The target is a stress-response A/B barrel domain-containing protein from Verrucomicrobiota, possibly a single domain of it.

Target sequence: MVHHVVLFKLKPEVTPARIEEMMMNTRMQLLKIPEVLSIKCGKRIDPELPWPFFIAIDFESMDKFEIFREDPIQVKFMEEVIKPNTADSLSLDFEMDPGKDVRFS

Starting binder sequence: MSREEIERRLREIVRRNFGGVEDEDMEIIRFEDATLARFRYRGRERFAIIYDDGDPVYSVPAENVANPNGELDEEKVRDALEVMRALR

Backbone model:
């Protein structure tokens, strides 16, 4: 099982209300994609900290992640939700160890 | 862990998670307290990263640690390492 985590730097004009919209759209749109086993997203309490917004998704494998990456829903989500609101991103993938969860503080 | 054990662990994780990638397809690179493996997967370049203490292996797309010309960008690598530390 693969944990996929993407961290985002936000554009200066993005407000807390916009971040809440991004979180809602992340769940509503990406859960429709069959390869997504689970999804979490969140924000840091202080959005001025580095990487204030994140999306964490579990996939069965890296092959399944690649199918997800090319899904028209994912492509549209990146164009309409992520790209207009973010200045940078950092993606990390790792194999899930039994009993561990991805955390952000 | 010894350097050899760290490299073996890194290669093992890459082979297990990235089908079709073999040891000879990986370039091992040392950077500070971490070891990276450069490889290609499904037509795109990626890196796998492990700390020298043998904590979880993370993989990243090449653009998160390298310049468009393919050379490692030390600032980007440090940013990735900082995030990896925060996830532990």
């Amino acid at each position: 099982m693969v944990h996929h985590v993407v961290l985002f730097k936000l554009k200066p004009e993005v407000t807390p209300a916009r971040i809440e919209e991004m979180m809602m759209n992340t769940r509503m749109q990406l859960l429709k994609i069959p390869e997504v086993l689970s999804i979490k997203c969140g924000k840091r309490i202080d959005p001025e900290l580095p990487w204030p917004f994140f999306i964490a998704i579990d996939f069965e494998s890296m092959d399944k992640f690649e199918i997800f990456r090319e899904d028209p829903i994912q492509v549209k989500f990146m164009e309409e939700v992520i790209k207009p609101n973010t200045a940078d991103s950092l993606s990390l993938d790792f194999e899930m160890d039994p009993g561990k969860d991805v955390r952000f503080s | 862990m010894s350097r050899e054990e760290i490299e073996r662990r890194l290669r093992e994780i890459v082979r297990r998670n990235f089908g079709g990638v073999e040891d000879e397809d990986m370039e091992i690179i040392r950077f500070e307290d971490a070891t990276l493996a450069r490889f290609r997967y499904r037509g795109r370049e990626r890196f796998a990263i492990i700390y020298d203490d043998g904590d979880p292996v993370y993989s990243v797309p090449a653009e998160n640690v390298a310049n468009p010309n393919g050379e490692l960008d030390e600032e980007k690598v440090r940013d990735a390492l900082e995030v990896m530390r925060a996830l532990r």

All structures and effects on binding described here are computed predictions, not measurements.

The first round tests R44L in the binder's third strand, where R44 forms a salt bridge with target E66 and lies against the like-charged R69. Compared with the starting design, the variant is predicted to bind less well. Leucine only grazes R69, and binder L87 loses contact with target F104. Losing the salt bridge probably outweighs any relief from charge repulsion.

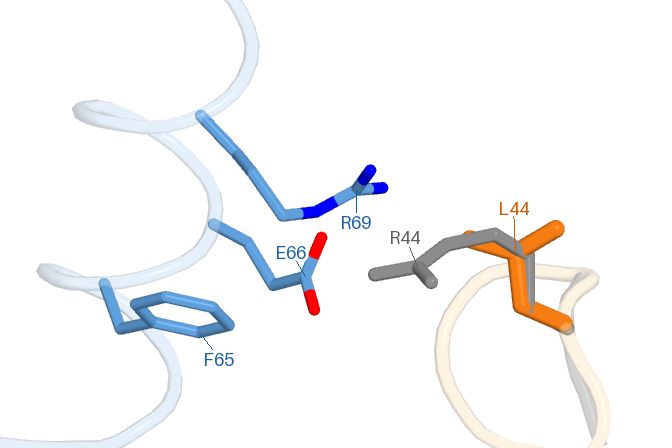
R44L beside target E66 and R69, with the old side chain in gray, the new one in orange and target residues in blue. Only one of the repeated predictions is pictured each time, with dashes for its possible hydrogen bonds; the text goes by what most predictions agree on, which may be fewer bonds.

N17H alters the binder's first helix, where N17 rests against target E95 and hydrogen-bonds to it. Predicted recognition of the target is essentially unchanged, and the starting design remains the running best. Histidine keeps both interactions, so it appears to be an adequate polar substitute.

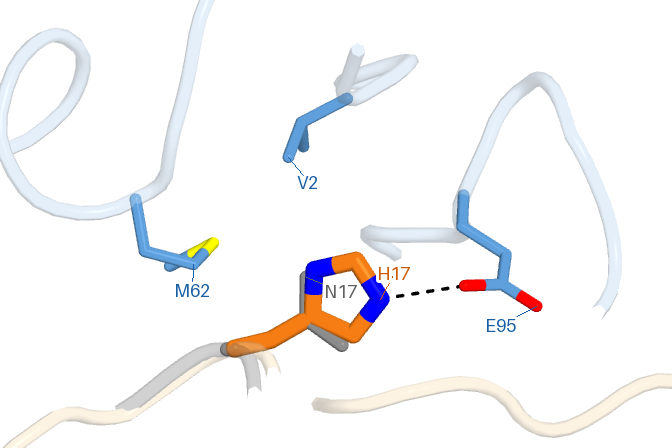
N17H with target V2, M62 and E95.

D79M replaces an aspartate in the binder's second helix that scarcely reaches target L90. Adopting it would be expected to weaken binding. Methionine gains a contact with target W51, which leaves the decline unexplained by the contacts.

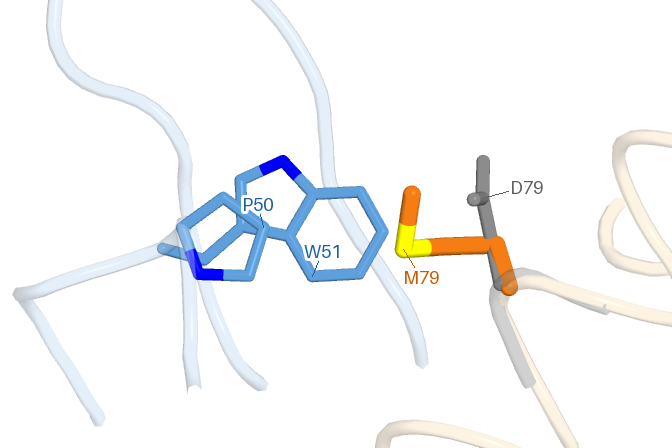
D79M with target P50 and W51.

Y58F removes the hydroxyl from a ring in the binder's fourth strand that lies against target L92 and F94. The prediction is for better binding, and the variant becomes the running best. Phenylalanine keeps both partners, while binder M84 gains target F94 and binder L87 loses target F104. This hydrophobic patch probably suits a ring with no polar group to accommodate.

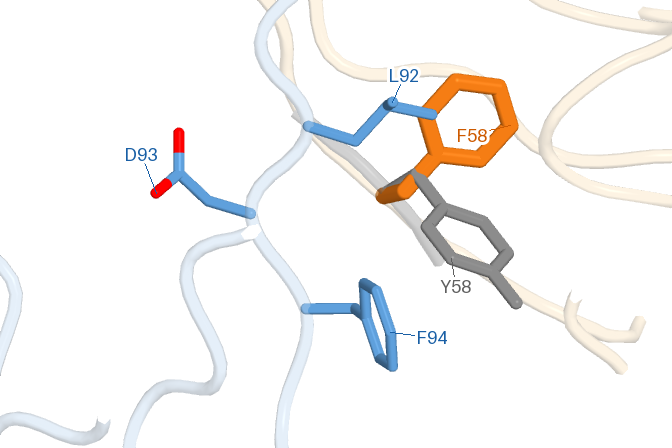
Y58F with target L92, D93 and F94.

N64H changes a binder loop residue that hydrogen-bonds to the backbone of target S89 and S91 and touches L90. The replacement seems to hurt modelled binding and is dropped. Histidine bonds to both the backbone and side chain of S91 but releases S89, and binder P61 and V83 lose contact with target S91 and L92, respectively. The ring may fit this strand edge less well than a compact amide.

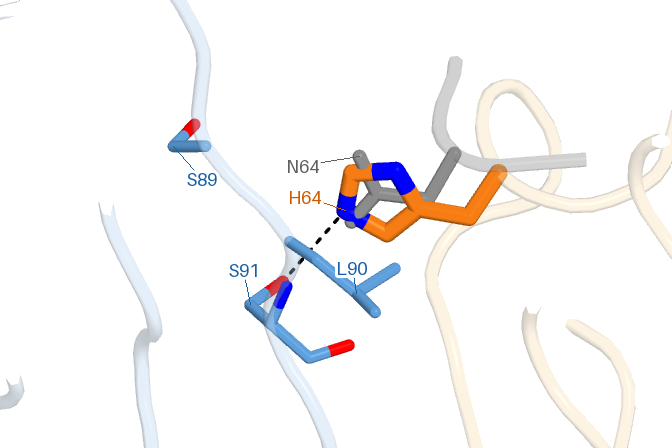
N64H with target S89, L90 and S91.

R44K puts a different cation in place of the binder arginine that pairs with target E66 near R69. Against the running best, the variant ranks lower for predicted binding. Lysine retains the salt bridge, but binder Y41 loses its contact with target E66, and binder V83 with target L92. Charge alone appears insufficient, and arginine's reach or flat guanidinium group may matter.

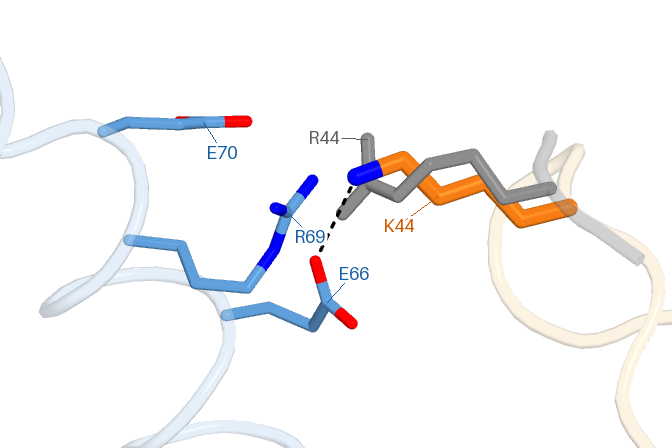
R44K with target E66, R69 and E70.

R44I exchanges the same E66-binding arginine for a branched hydrophobic residue. Predicted recognition is poorer, so R44 stays. Isoleucine makes only marginal contact with target E66 and R69, and binder Y41 loses a hydrogen bond to the backbone of target D63. As with leucine, a short nonpolar side chain seems ill suited to this charged surface.

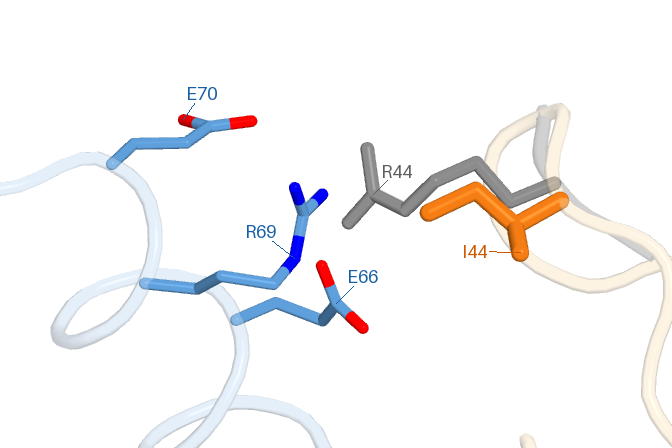
R44I with target E66, R69 and E70.

F58M replaces the binder ring that covers target L92 and F94. Taking it on would be expected to cost binding, and F58 is retained. Methionine reaches both residues, but the contact between binder M84 and target F94 disappears. A rigid aromatic face probably fills this patch better than a flexible chain.

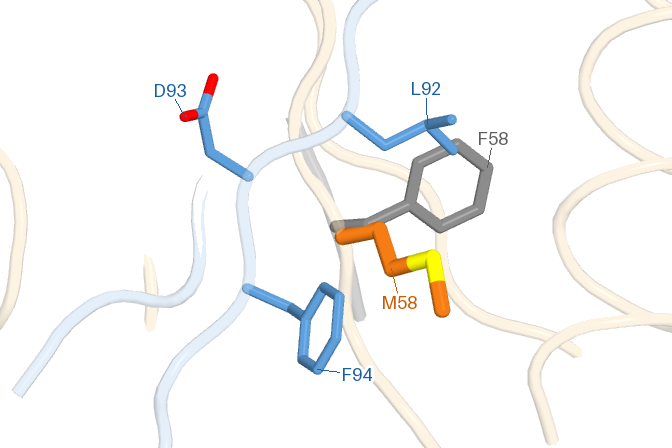
F58M with target L92, D93 and F94.

N17G deletes the binder side chain that hydrogen-bonds to target E95. The predicted effect is a large loss of binding, and the variant is discarded. Glycine only brushes target M62, and the bond from binder Y41 to the backbone of target D63 is lost. The replacement likely leaves a gap at the interface and may also destabilize the helix.

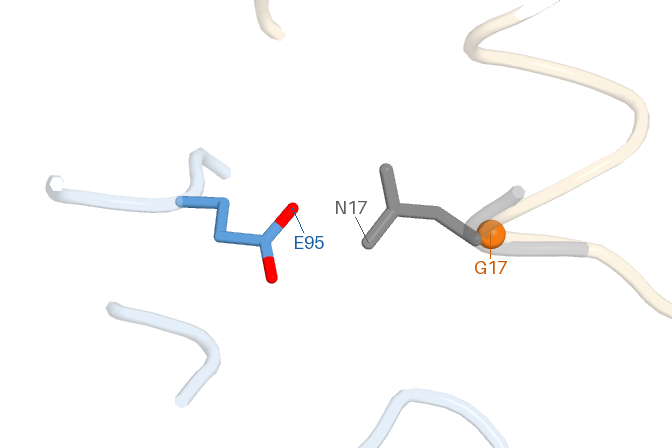
N17G with target E95.

A80I enlarges a residue in the binder's second helix that lies just within reach of target L90 and L92. It seems to hurt modelled binding severely, so A80 stays. Isoleucine presses against L90, while binder V83 loses target L92. The added bulk may prevent the helix from seating closely.

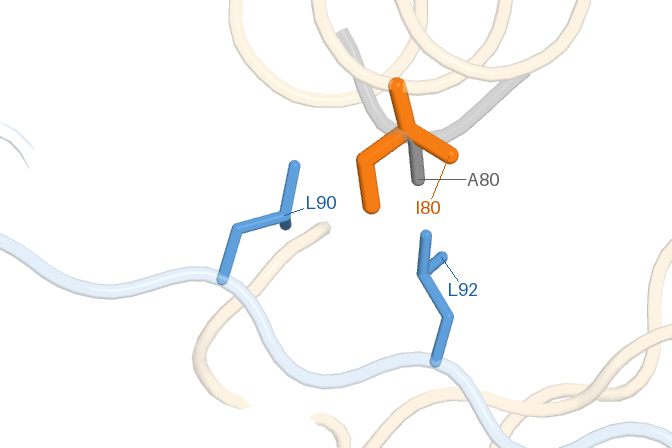
A80I with target L90 and L92.

Y41W alters the binder's second strand, where Y41 contacts target M62 and E66 and hydrogen-bonds to the side chain and backbone of D63. Benchmarked against the running best, the variant ranks higher for predicted binding, and Y41W/Y58F is carried forward. Tryptophan gives up the hydrogen bonds and lies across M62, D63 and E66. Broad coverage of this target helix appears to be worth more than the tyrosine's polar contacts.

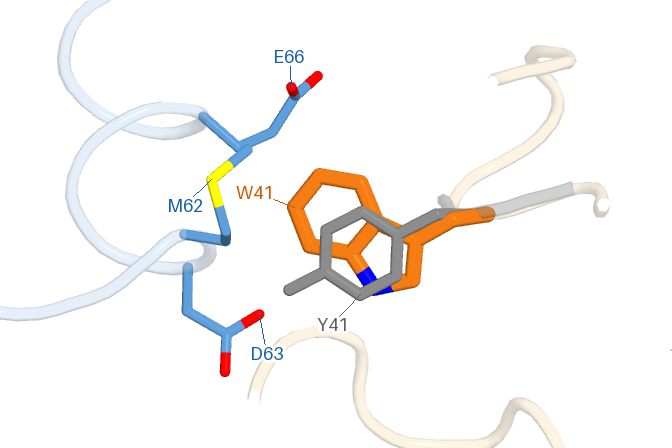
Y41W with target M62, D63 and E66.

N64V removes the binder amide that bonds to the backbone of target S89 and S91. In this variant, predicted recognition is far poorer, and N64 is kept. Valine still touches target L90, but its side chain cannot form hydrogen bonds, which probably leaves the strand's polar groups without a partner.

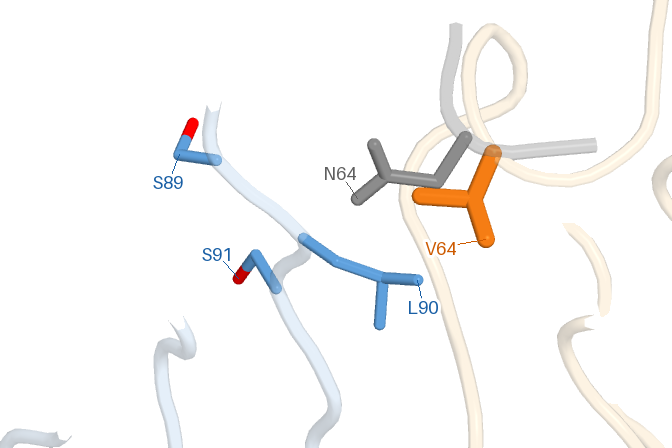
N64V with target S89, L90 and S91.

R16Y replaces an arginine in the binder's first helix that forms a salt bridge with target E95. Adopting it would make little difference to predicted binding, and the running best stands. Tyrosine rests on target P98, binder I13 reaches target M96 and D97, and binder N17 bonds to the M96 backbone. These gains may offset the lost salt bridge.

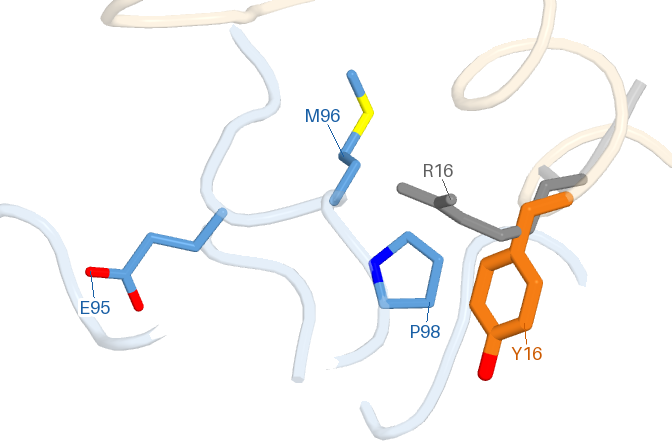
R16Y with target E95, M96 and P98.

N64Q lengthens by one methylene the binder side chain that engages the backbone of target S89 and S91. The prediction is for weaker binding, so it is not adopted. Glutamine keeps the S91 bond and the contact with target L90 but, like histidine, misses S89. Asparagine seems to have the length needed to bridge both serines, consistent with the steeper decline for valine, which bonds to neither.

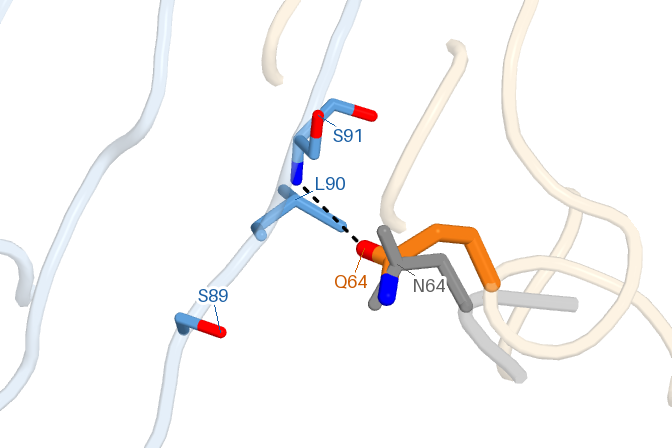
N64Q with target S89, L90 and S91.

R46K changes the residue in the binder's third strand that pairs with target D93. It seems to matter little for modelled binding, and R46 is retained. Lysine preserves the salt bridge, and binder L87 picks up a contact with target I45. Unlike binder position 44, this site appears to accept either cation.

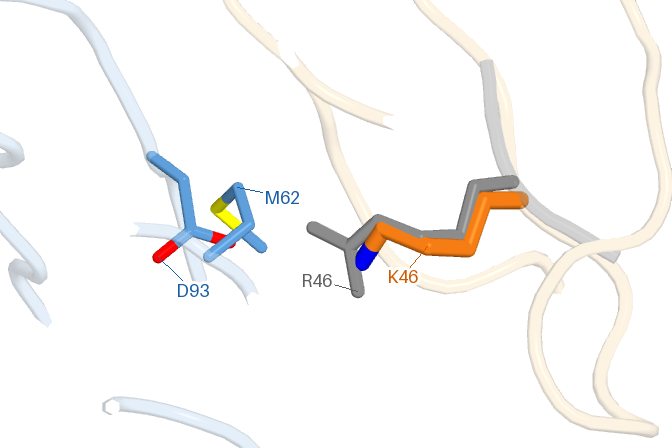
R46K with target M62 and D93.

N17M replaces a binder asparagine that, in the current model, only skims target V2, M62 and E95. Set against the running best, the variant ranks higher for predicted binding and takes its place. Methionine contacts target M62, D93, F94 and E95, although binder M84 loses F94. Together with the neutral histidine and the costly glycine, this suggests that filling the space matters more than hydrogen bonding to E95.

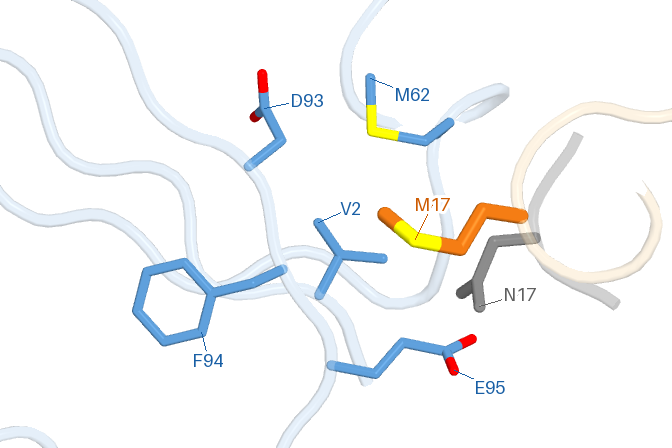
N17M with target V2, M62, D93, F94 and E95.

V83N introduces a polar group into the binder's second helix, where V83 meets target L7, W51, L90 and L92. Predicted recognition is about as good as before, and V83 stays. Asparagine keeps L7 and L90 and hydrogen-bonds to the target's R44. Binder D79 bonds to target W51 and binder M84 regains target F94, which may compensate for reduced contact with L92.

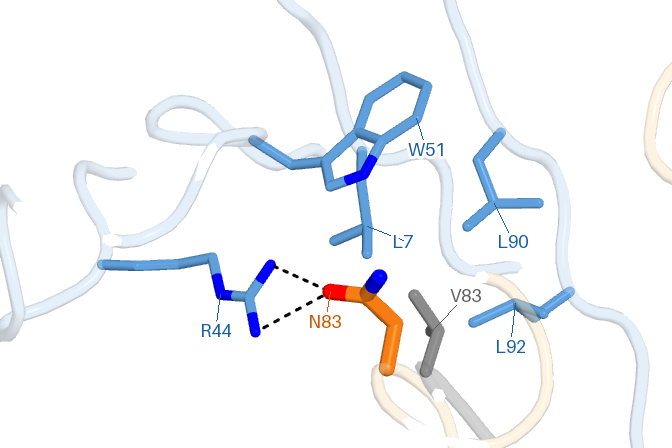
V83N with target L7, R44, W51, L90 and L92.

L87F enlarges a residue near the binder's C-terminus that now contacts target L92, V102 and F104. No appreciable change in binding would be expected from it, and it is not carried forward. Phenylalanine keeps L92 and trades V102 and F104 for target V5, while binder V60 and V83 lose L92. Hydrophobic contact seems to be redistributed without a net gain.

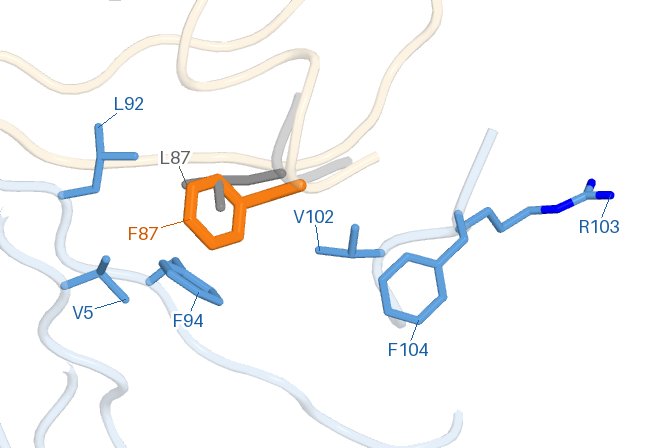
L87F with target V5, L92, V102 and F104.

V83A trims the binder side chain facing target L7, W51, L90 and L92. The prediction shows no real difference in binding, leaving the running best unchanged. Alanine retains only faint contact with these residues and binder V60 loses L92, but binder M84 and L87 gain target F94 and V5, respectively. As with asparagine, neighboring residues appear to compensate.

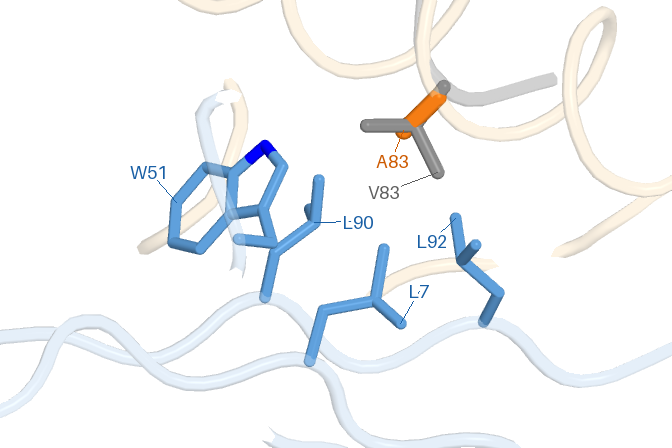
V83A with target L7, W51, L90 and L92.

The best design overall is N17M/Y41W/Y58F. It is predicted to bind far better than the starting design, and its interface is modelled with confidence.

Final binder sequence: MSREEIERRLREIVRRMFGGVEDEDMEIIRFEDATLARFRWRGRERFAIIYDDGDPVFSVPAENVANPNGELDEEKVRDALEVMRALR

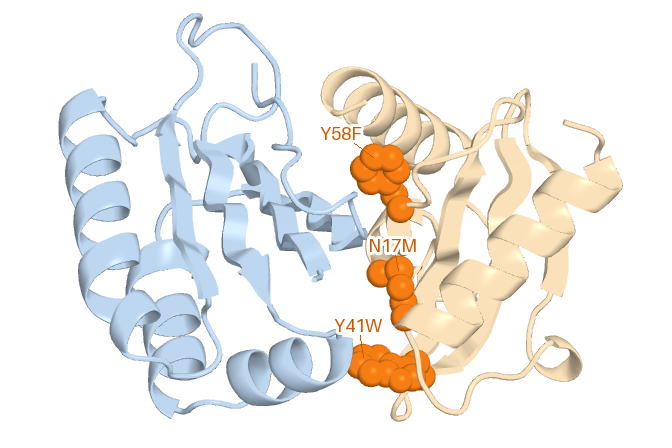
The final complex, with the target in pale blue, the binder in pale orange and the side chains that differ from the start as orange spheres.

The predictions favor a binder that follows the target's S89–F94 strand, pairing the backbone of binder S59 with target D93, and also covers the target helix bearing M62, D63 and E66. Binder position 58 does best with a nonpolar aromatic ring over target L92 and F94, position 41 with a broad ring across the helix, and position 17 with a long hydrophobic side chain between target M62 and D93–E95. Two polar sites appear selective, preferring asparagine at binder position 64 for the backbone of target S89 and S91, and arginine at position 44 for target E66.

Binder position 46 accepts either arginine or lysine opposite target D93, and positions 16, 83 and 87 tolerate the replacements tried. The predictions argue against glycine at position 17, methionine at 58 or 79, a bulky branched residue at 80, and exchanging R44 or N64, even for a close chemical relative.